The target was a HigA2-like helix-turn-helix domain-containing protein from Gammaproteobacteria.

Target sequence: MEDICITLVDNVWAPCSASSEEADLKRKKARLLIRVRERIVEAGRTANEAAGRLSLSDKQLQALMDGRASEFNLERLLGMASELFSL

Starting minibinder: SLLSDKQAKKYSKIFQKALKKVSERKKEAEKLRKELPSEDLEEPLKSLSSLEKSIKKILKALEKAGKSKSEIDGLIKNLKQEFSKNGGSLRIIN

Folding the sequences together gives this model.
Amino acid sequence: MEDICITLVDNVWAPCSASSEEADLKRKKARLLIRVRERIVEAGRTANEAAGRLSLSDKQLQALMDGRASEFNLERLLGMASELFSL
Amino acid sequence: SLLSDKQAKKYSKIFQKALKKVSERKKEAEKLRKELPSEDLEEPLKSLSSLEKSIKKILKALEKAGKSKSEIDGLIKNLKQEFSKNGGSLRIIN
């Protein structure tokens, strides 16, 4: 008697990633970027205020608001999140 | 040769559950694409749509009168490769 067992990894980035580590990194960066963007909007900050507080150039701020997570490394996203959610 | 009705019902339940998981994953990816429009989520969505089609094909084959075992086995073999590409697995357990 034959049975079939099916599993699917719980990470939407898995199909386009060379490894589970790469997929996890993409997911972490995407989640962090979304949270940083949400915090900026929640605080009602202007583009100039956000860029100044996070030490972002105009180009970097545009990348952040456009959702281009690949243009930031994880450390930079963590730093921005830490700044916005300061203790 | 032909699949028994019992085996066909068992496979249908398994693949219906898999289809539900794939559909939920596709909805999650679509939501993320809306939130992150510049991210490259088109490839994951394309892969999930292909996987969805392949599962539906197996489910249709399981509903036919005279459920061809060789047709079902061929469809399962092809689906196994698609699950591997989507970070999953399909194993046959004896």

Every structure and every effect on binding described here was computed, and none was measured in the laboratory.

## Step 1

Swapping A to I at binder position 18, L to Q at 32, L to Y at 36 and N to Q at 86 gave a large predicted loss. Binder A18, in the first helix, had rested against target I6, and loop residue L36 against target A30, I34 and G67. Either site may have been crowded, but the variant had no reliable pose to show it.

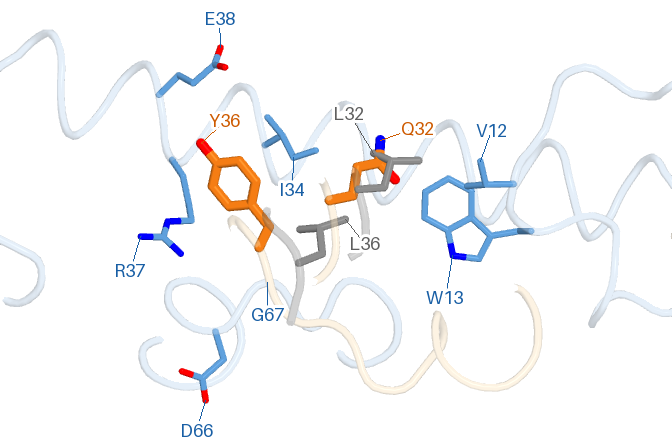
L to Y at 36 and L to Q at 32 near target V12, W13 and I34, with old side chains gray, new ones orange and target residues blue. Here and below, any dashes link polar atoms that lie close in one sampled model; the discussion ignores those that don't recur across predictions.

## Step 2

Next came A to W at position 18, P to W at 44, S to R at 47 and G to N at 88, together predicted to be very damaging. Binder P44, in the second helix, had lain against target C16. Every swap added bulk, a possible obstacle, though no convincing complex emerged.

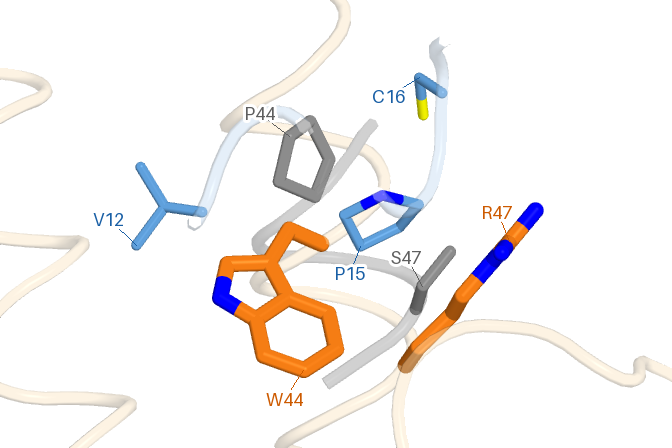
P to W at 44 and S to R at 47, with target V12, P15 and C16.

## Step 3

A predicted loss followed A to D at position 18, E to H at 28, A to D at 29 and F to L at 83. The binder's alanines had touched target I6 and V12, and its F83, in the third helix, target I6 and L8. Placing charges against hydrophobic side chains was probably costly, but the new pose was uncertain.

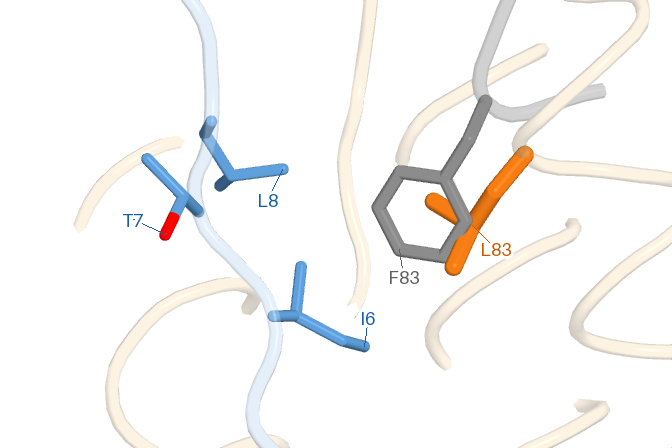
F to L at 83, with target I6, T7 and L8.

## Step 4

A to L at position 18 with S to D at 38 was predicted to be damaging. Binder S38 had contacted target R68, so an aspartate could in principle have paired with it, but no trustworthy pose formed. Every variant so far had enlarged binder A18, suggesting limited room beside target I6.

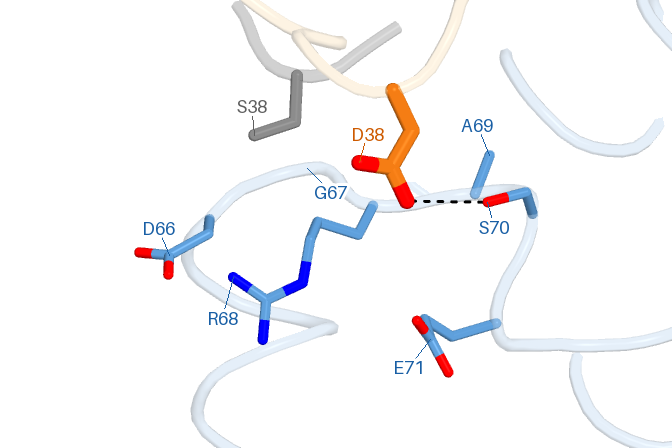
S to D at 38, with target residues D66 through E71.

## Step 5

E to K at position 39 and L to M at 41, both in the second helix, brought a predicted gain. Binder M41 kept the leucine's contact with target W13. K39 gave up the glutamate's hydrogen bonds to the backbone of target A69 and S70, while binder D40 began bonding to those residues. The neighboring acid may have suited that site better, though neither swap was tested alone. This became the working design.

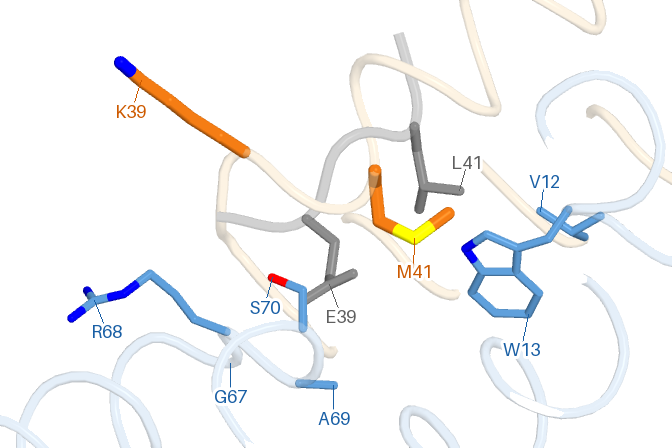
E to K at 39 and L to M at 41, with target W13, A69 and S70.

## Step 6

N to S at position 86 plus L to Y at 90 was predicted to be tolerated, with little net change. Binder S86 lost the asparagine's contact with target L8 and hydrogen bond to the target A14 backbone, and strand residue Y90 lost the leucine's contact with target I6. A new salt bridge from binder E35 to target R37 may have compensated. Neither swap was kept.

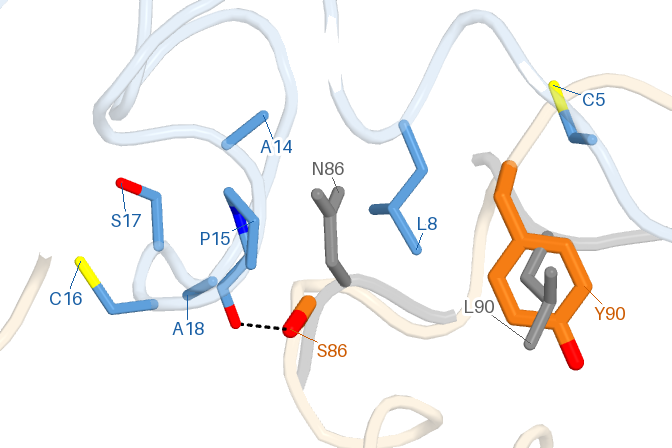
L to Y at 90 and N to S at 86, with target C5, L8 and A14.

## Step 7

Swapping L to G at position 36 and F to L at 83 produced a large predicted loss. Binder G36 made a backbone hydrogen bond to target R37 but lost the leucine's packing against target I34 and G67. Binder L83 only grazed the target, whereas phenylalanine had reached target L8 and P15. Reduced hydrophobic coverage was a plausible cause.

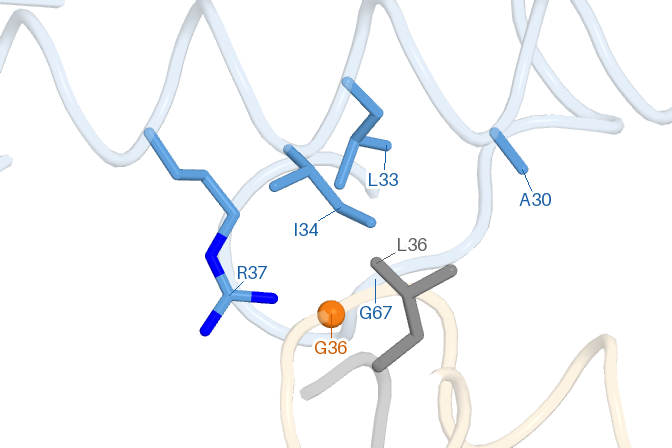
L to G at 36, with target A30, I34, R37 and G67.

## Step 8

F to I at position 15, paired with I to V at 93, was predicted to be damaging. Binder F15, in the first helix, had covered target I4, while isoleucine only brushed target I6. At the binder's C-terminus, V93 bonded to the target C5 backbone but lost the contact with target I4. Both smaller side chains thus left I4, which may explain the loss.

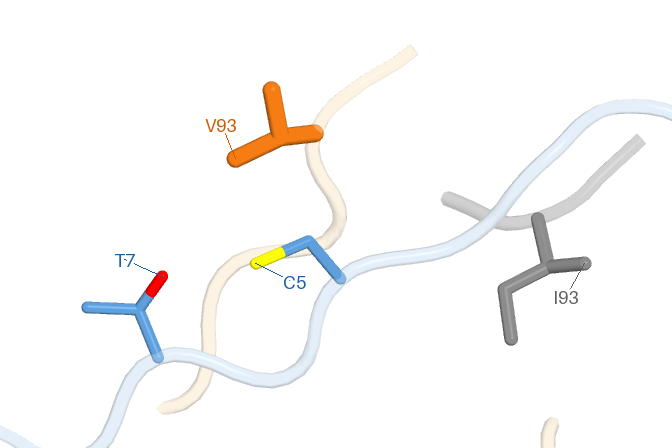
I to V at 93 near target C5 and T7, with the old binder laid onto the new pose.

## Step 9

The combination of E to S at position 28 and L to G at 36 carried a large predicted loss. Binder E28 had touched target V12, and L36 target I34 and G67. The variant could not be placed reliably, but the glycine shared with step 7 pointed toward a need for the leucine.

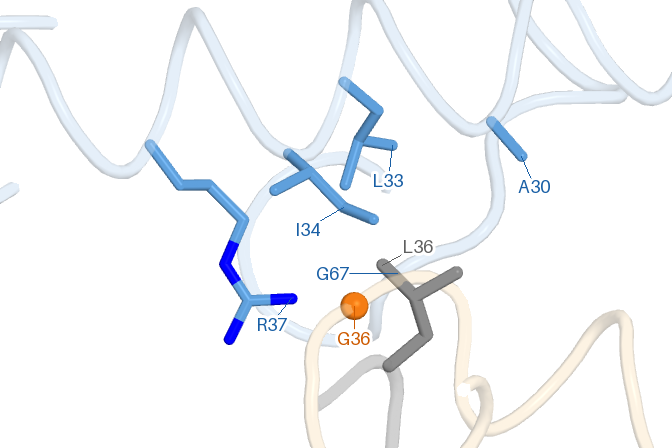
L to G at 36, with target A30, L33, I34 and G67.

## Step 10

K to Q at position 21 together with P to S at 37 was predicted to be advantageous. In the binder's first helix, Q21 traded the lysine's contact with target V9 for packing on target L8 and a hydrogen bond to its backbone. In the loop, binder P37 had hardly reached target D66; S37 made backbone hydrogen bonds with target D66 and G67 and leaned against R68. Serine has the backbone NH that proline lacks, which may have helped. Both swaps entered the working design.

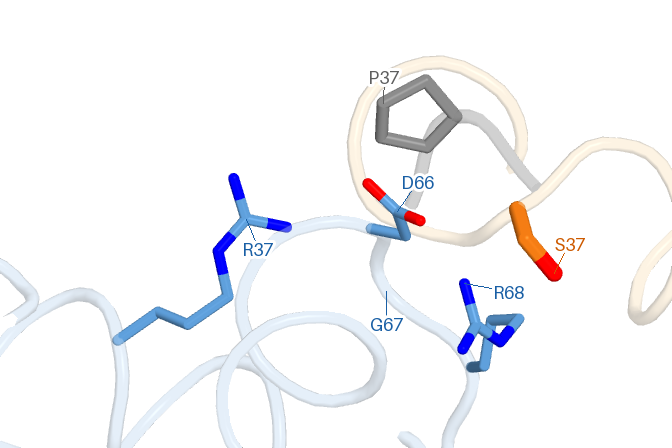
P to S at 37, with target D66, G67 and R68.

## Step 11

L to E at position 3, L to V at 36, P to E at 44 and I to M at 93 led to a large predicted loss. Binder V36 still met target A30 and I34 but no longer W13, and binder E44 left target W13 and C16 for P15. Binder M93 touched target C5 without the earlier backbone bond. Uncovering the target's tryptophan may have contributed.

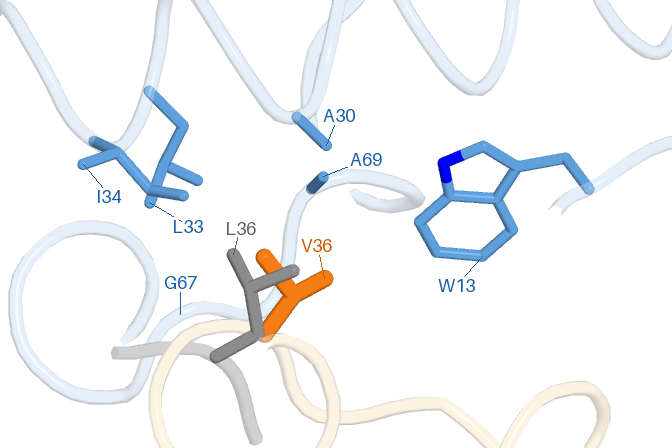
L to V at 36, with target W13, A30 and I34.

## Step 12

With Y to W at position 11 and S to M at 89, predicted binding was essentially unchanged. Binder W11 stayed on target I4 but lacked the tyrosine's hydrogen bonds to the target M1 and E2 backbone. Binder M89 contacted target A14 and S20, losing a backbone bond to V9. New packing may have offset lost bonds, and the working design stood.

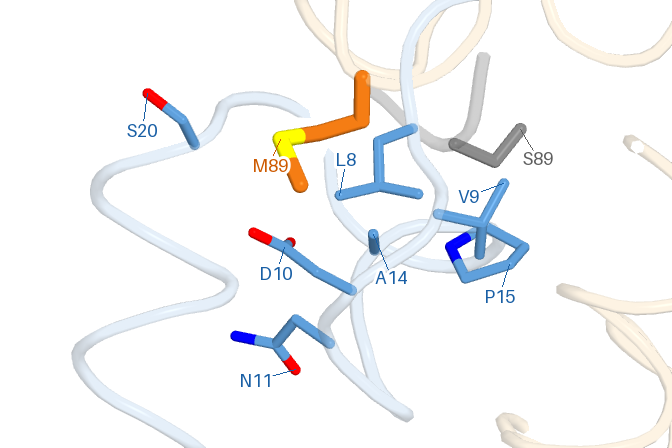
S to M at 89, with target V9, A14, P15 and S20.

## Step 13

S to T at position 37 and M to Y at 41 were jointly predicted to be very damaging. Binder T37 kept the backbone bond to target D66 but lost the one to G67 and the contact with R68. Binder Y41 made no lasting contact, and methionine had made little. Threonine's branch may have distorted the loop, although the tyrosine could also have been responsible.

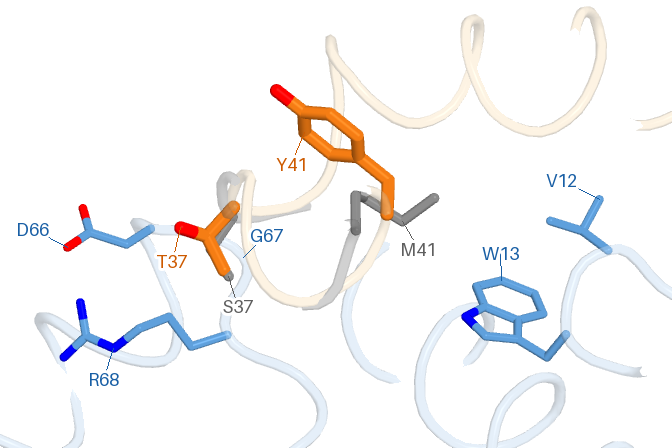
S to T at 37 and M to Y at 41, with target W13, D66, G67 and R68.

## Step 14

A large predicted loss accompanied A to T at position 29 and D to M at 40. Binder D40 had touched target R68 and hydrogen-bonded to A69 and S70; methionine, unable to replace those bonds, met target W13 and K26 instead. Binder T29 also loosened the alanine's contact with target V12. Losing the polar anchor seemed a likely contributor.

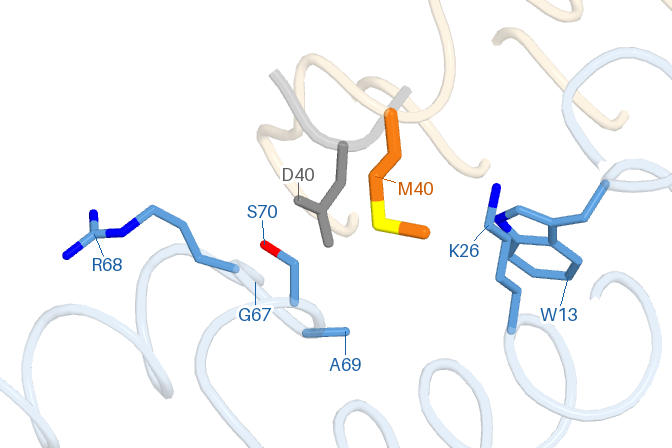
D to M at 40, with target W13, K26, A69 and S70.

## Step 15

Y to A at position 11, L to D at 36, D to A at 40 and P to A at 44 were predicted to be highly damaging. No dependable pose remained. The swaps removed binder side chains that had engaged target I4, W13 and S70, and put a charge where leucine had faced hydrophobic residues; their effects could not be separated.

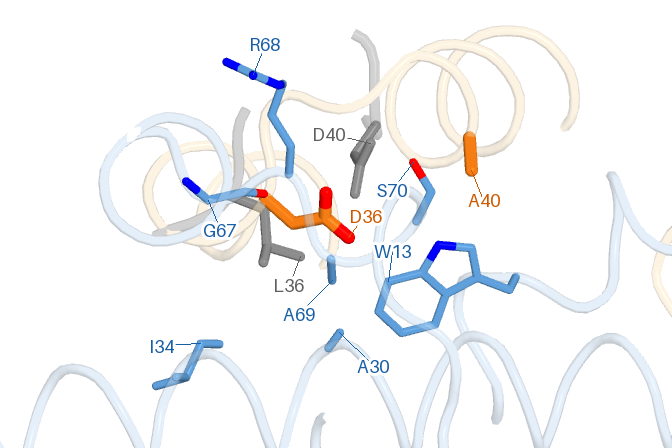
L to D at 36 and D to A at 40 near target W13, I34 and S70, with the variant laid onto the earlier design's pose.

## Step 16

Swapping R to A at position 25 and P to L at 44 gave a predicted loss. Binder R25, in the first helix, had formed a salt bridge with target D10 and a hydrogen bond to the target V9 backbone, both impossible for alanine's methyl group. Binder L44 kept the contacts with target W13 and C16 and added V12, making the missing arginine the likelier cause.

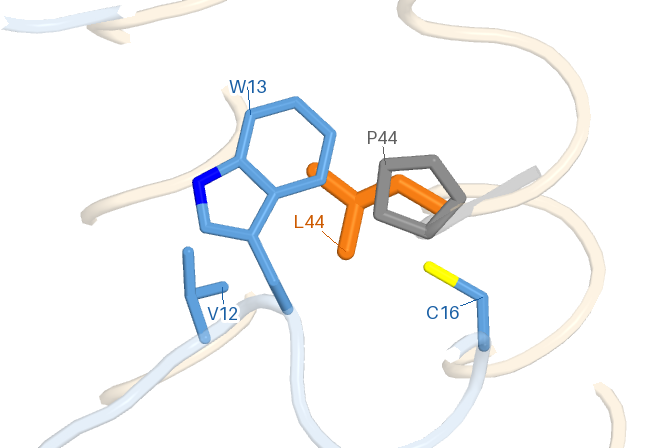
P to L at 44, with target V12, W13 and C16.

## Step 17

L to K at position 3, I to T at 14, M to V at 41 and F to M at 83 yielded a predicted gain. Binder T14 touched target I4 as well as the I6 that isoleucine had met. Binder M83 reached target I6, whereas phenylalanine had no stable contact in the working design. Binder K3 and V41 made no lasting contacts. A better fit around the target's strand was plausible, though no swap was isolated. All were carried forward.

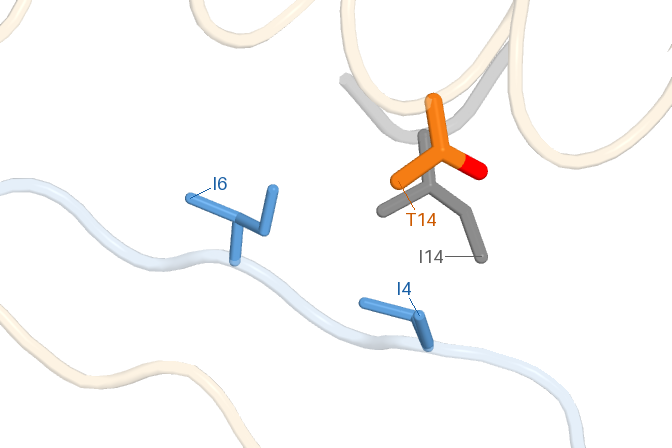
I to T at 14, with target I4 and I6.

## Step 18

L to Y at position 32 with I to V at 93 was predicted to be damaging. Binder Y32, in the first helix, added target V12 and I34 to the leucine's contact with W13. Binder V93 kept its backbone bond to target D3 and its contact with C5, but stopped packing against D3. These contacts did not clearly explain the loss.

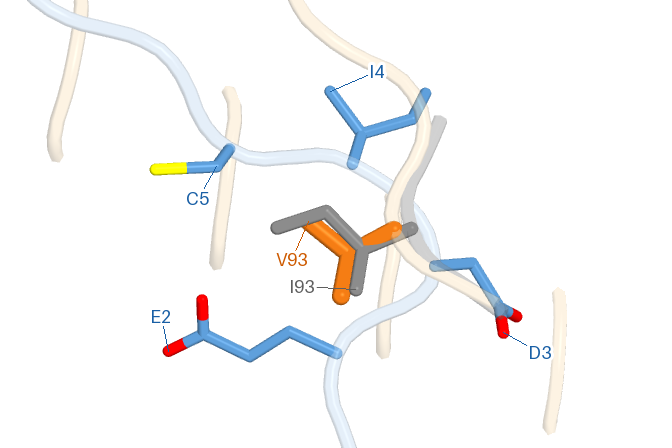
I to V at 93, with target E2, D3, I4 and C5.

## The resulting design

The best design came from step 17 and retained the swaps of steps 5 and 10, except that V replaced M at position 41. Its predicted gain over the start was large, and its interface was modelled with confidence.

Final sequence: SLKSDKQAKKYSKTFQKALKQVSERKKEAEKLRKELSSKDVEEPLKSLSSLEKSIKKILKALEKAGKSKSEIDGLIKNLKQEMSKNGGSLRIIN

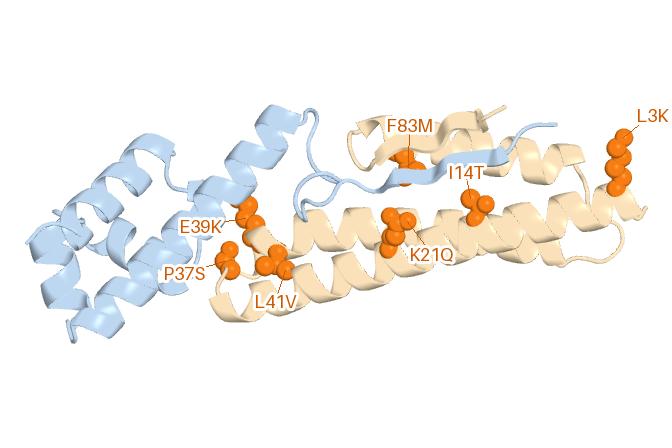
The whole final complex, with the target pale blue, the binder pale orange and side chains differing from the start as orange spheres.

## What the predictions favored

The predictions favored a binder whose residues 87 to 93 paired backbone to backbone with target D3, C5, T7 and V9. Target I4 and I6 were covered by largely hydrophobic side chains: binder Y11, T14, F15, A18, M83 and L90. Binder L36 spanned target W13, A30 and I34, with P44 against W13 and C16.

The preferred polar groups were binder R25 opposite target D10, Q21 at the target L8 backbone, S37 bonding through its backbone to target D66 and G67, and D40 at target A69 and S70.

Since swaps always came in groups, the warnings were inferences. The predictions argued against enlarging binder A18, replacing L36 or I93, branching position 37, or removing the polar side chains at 25 and 40. Added bulk was no dependable route to a predicted gain, even where it made new contacts.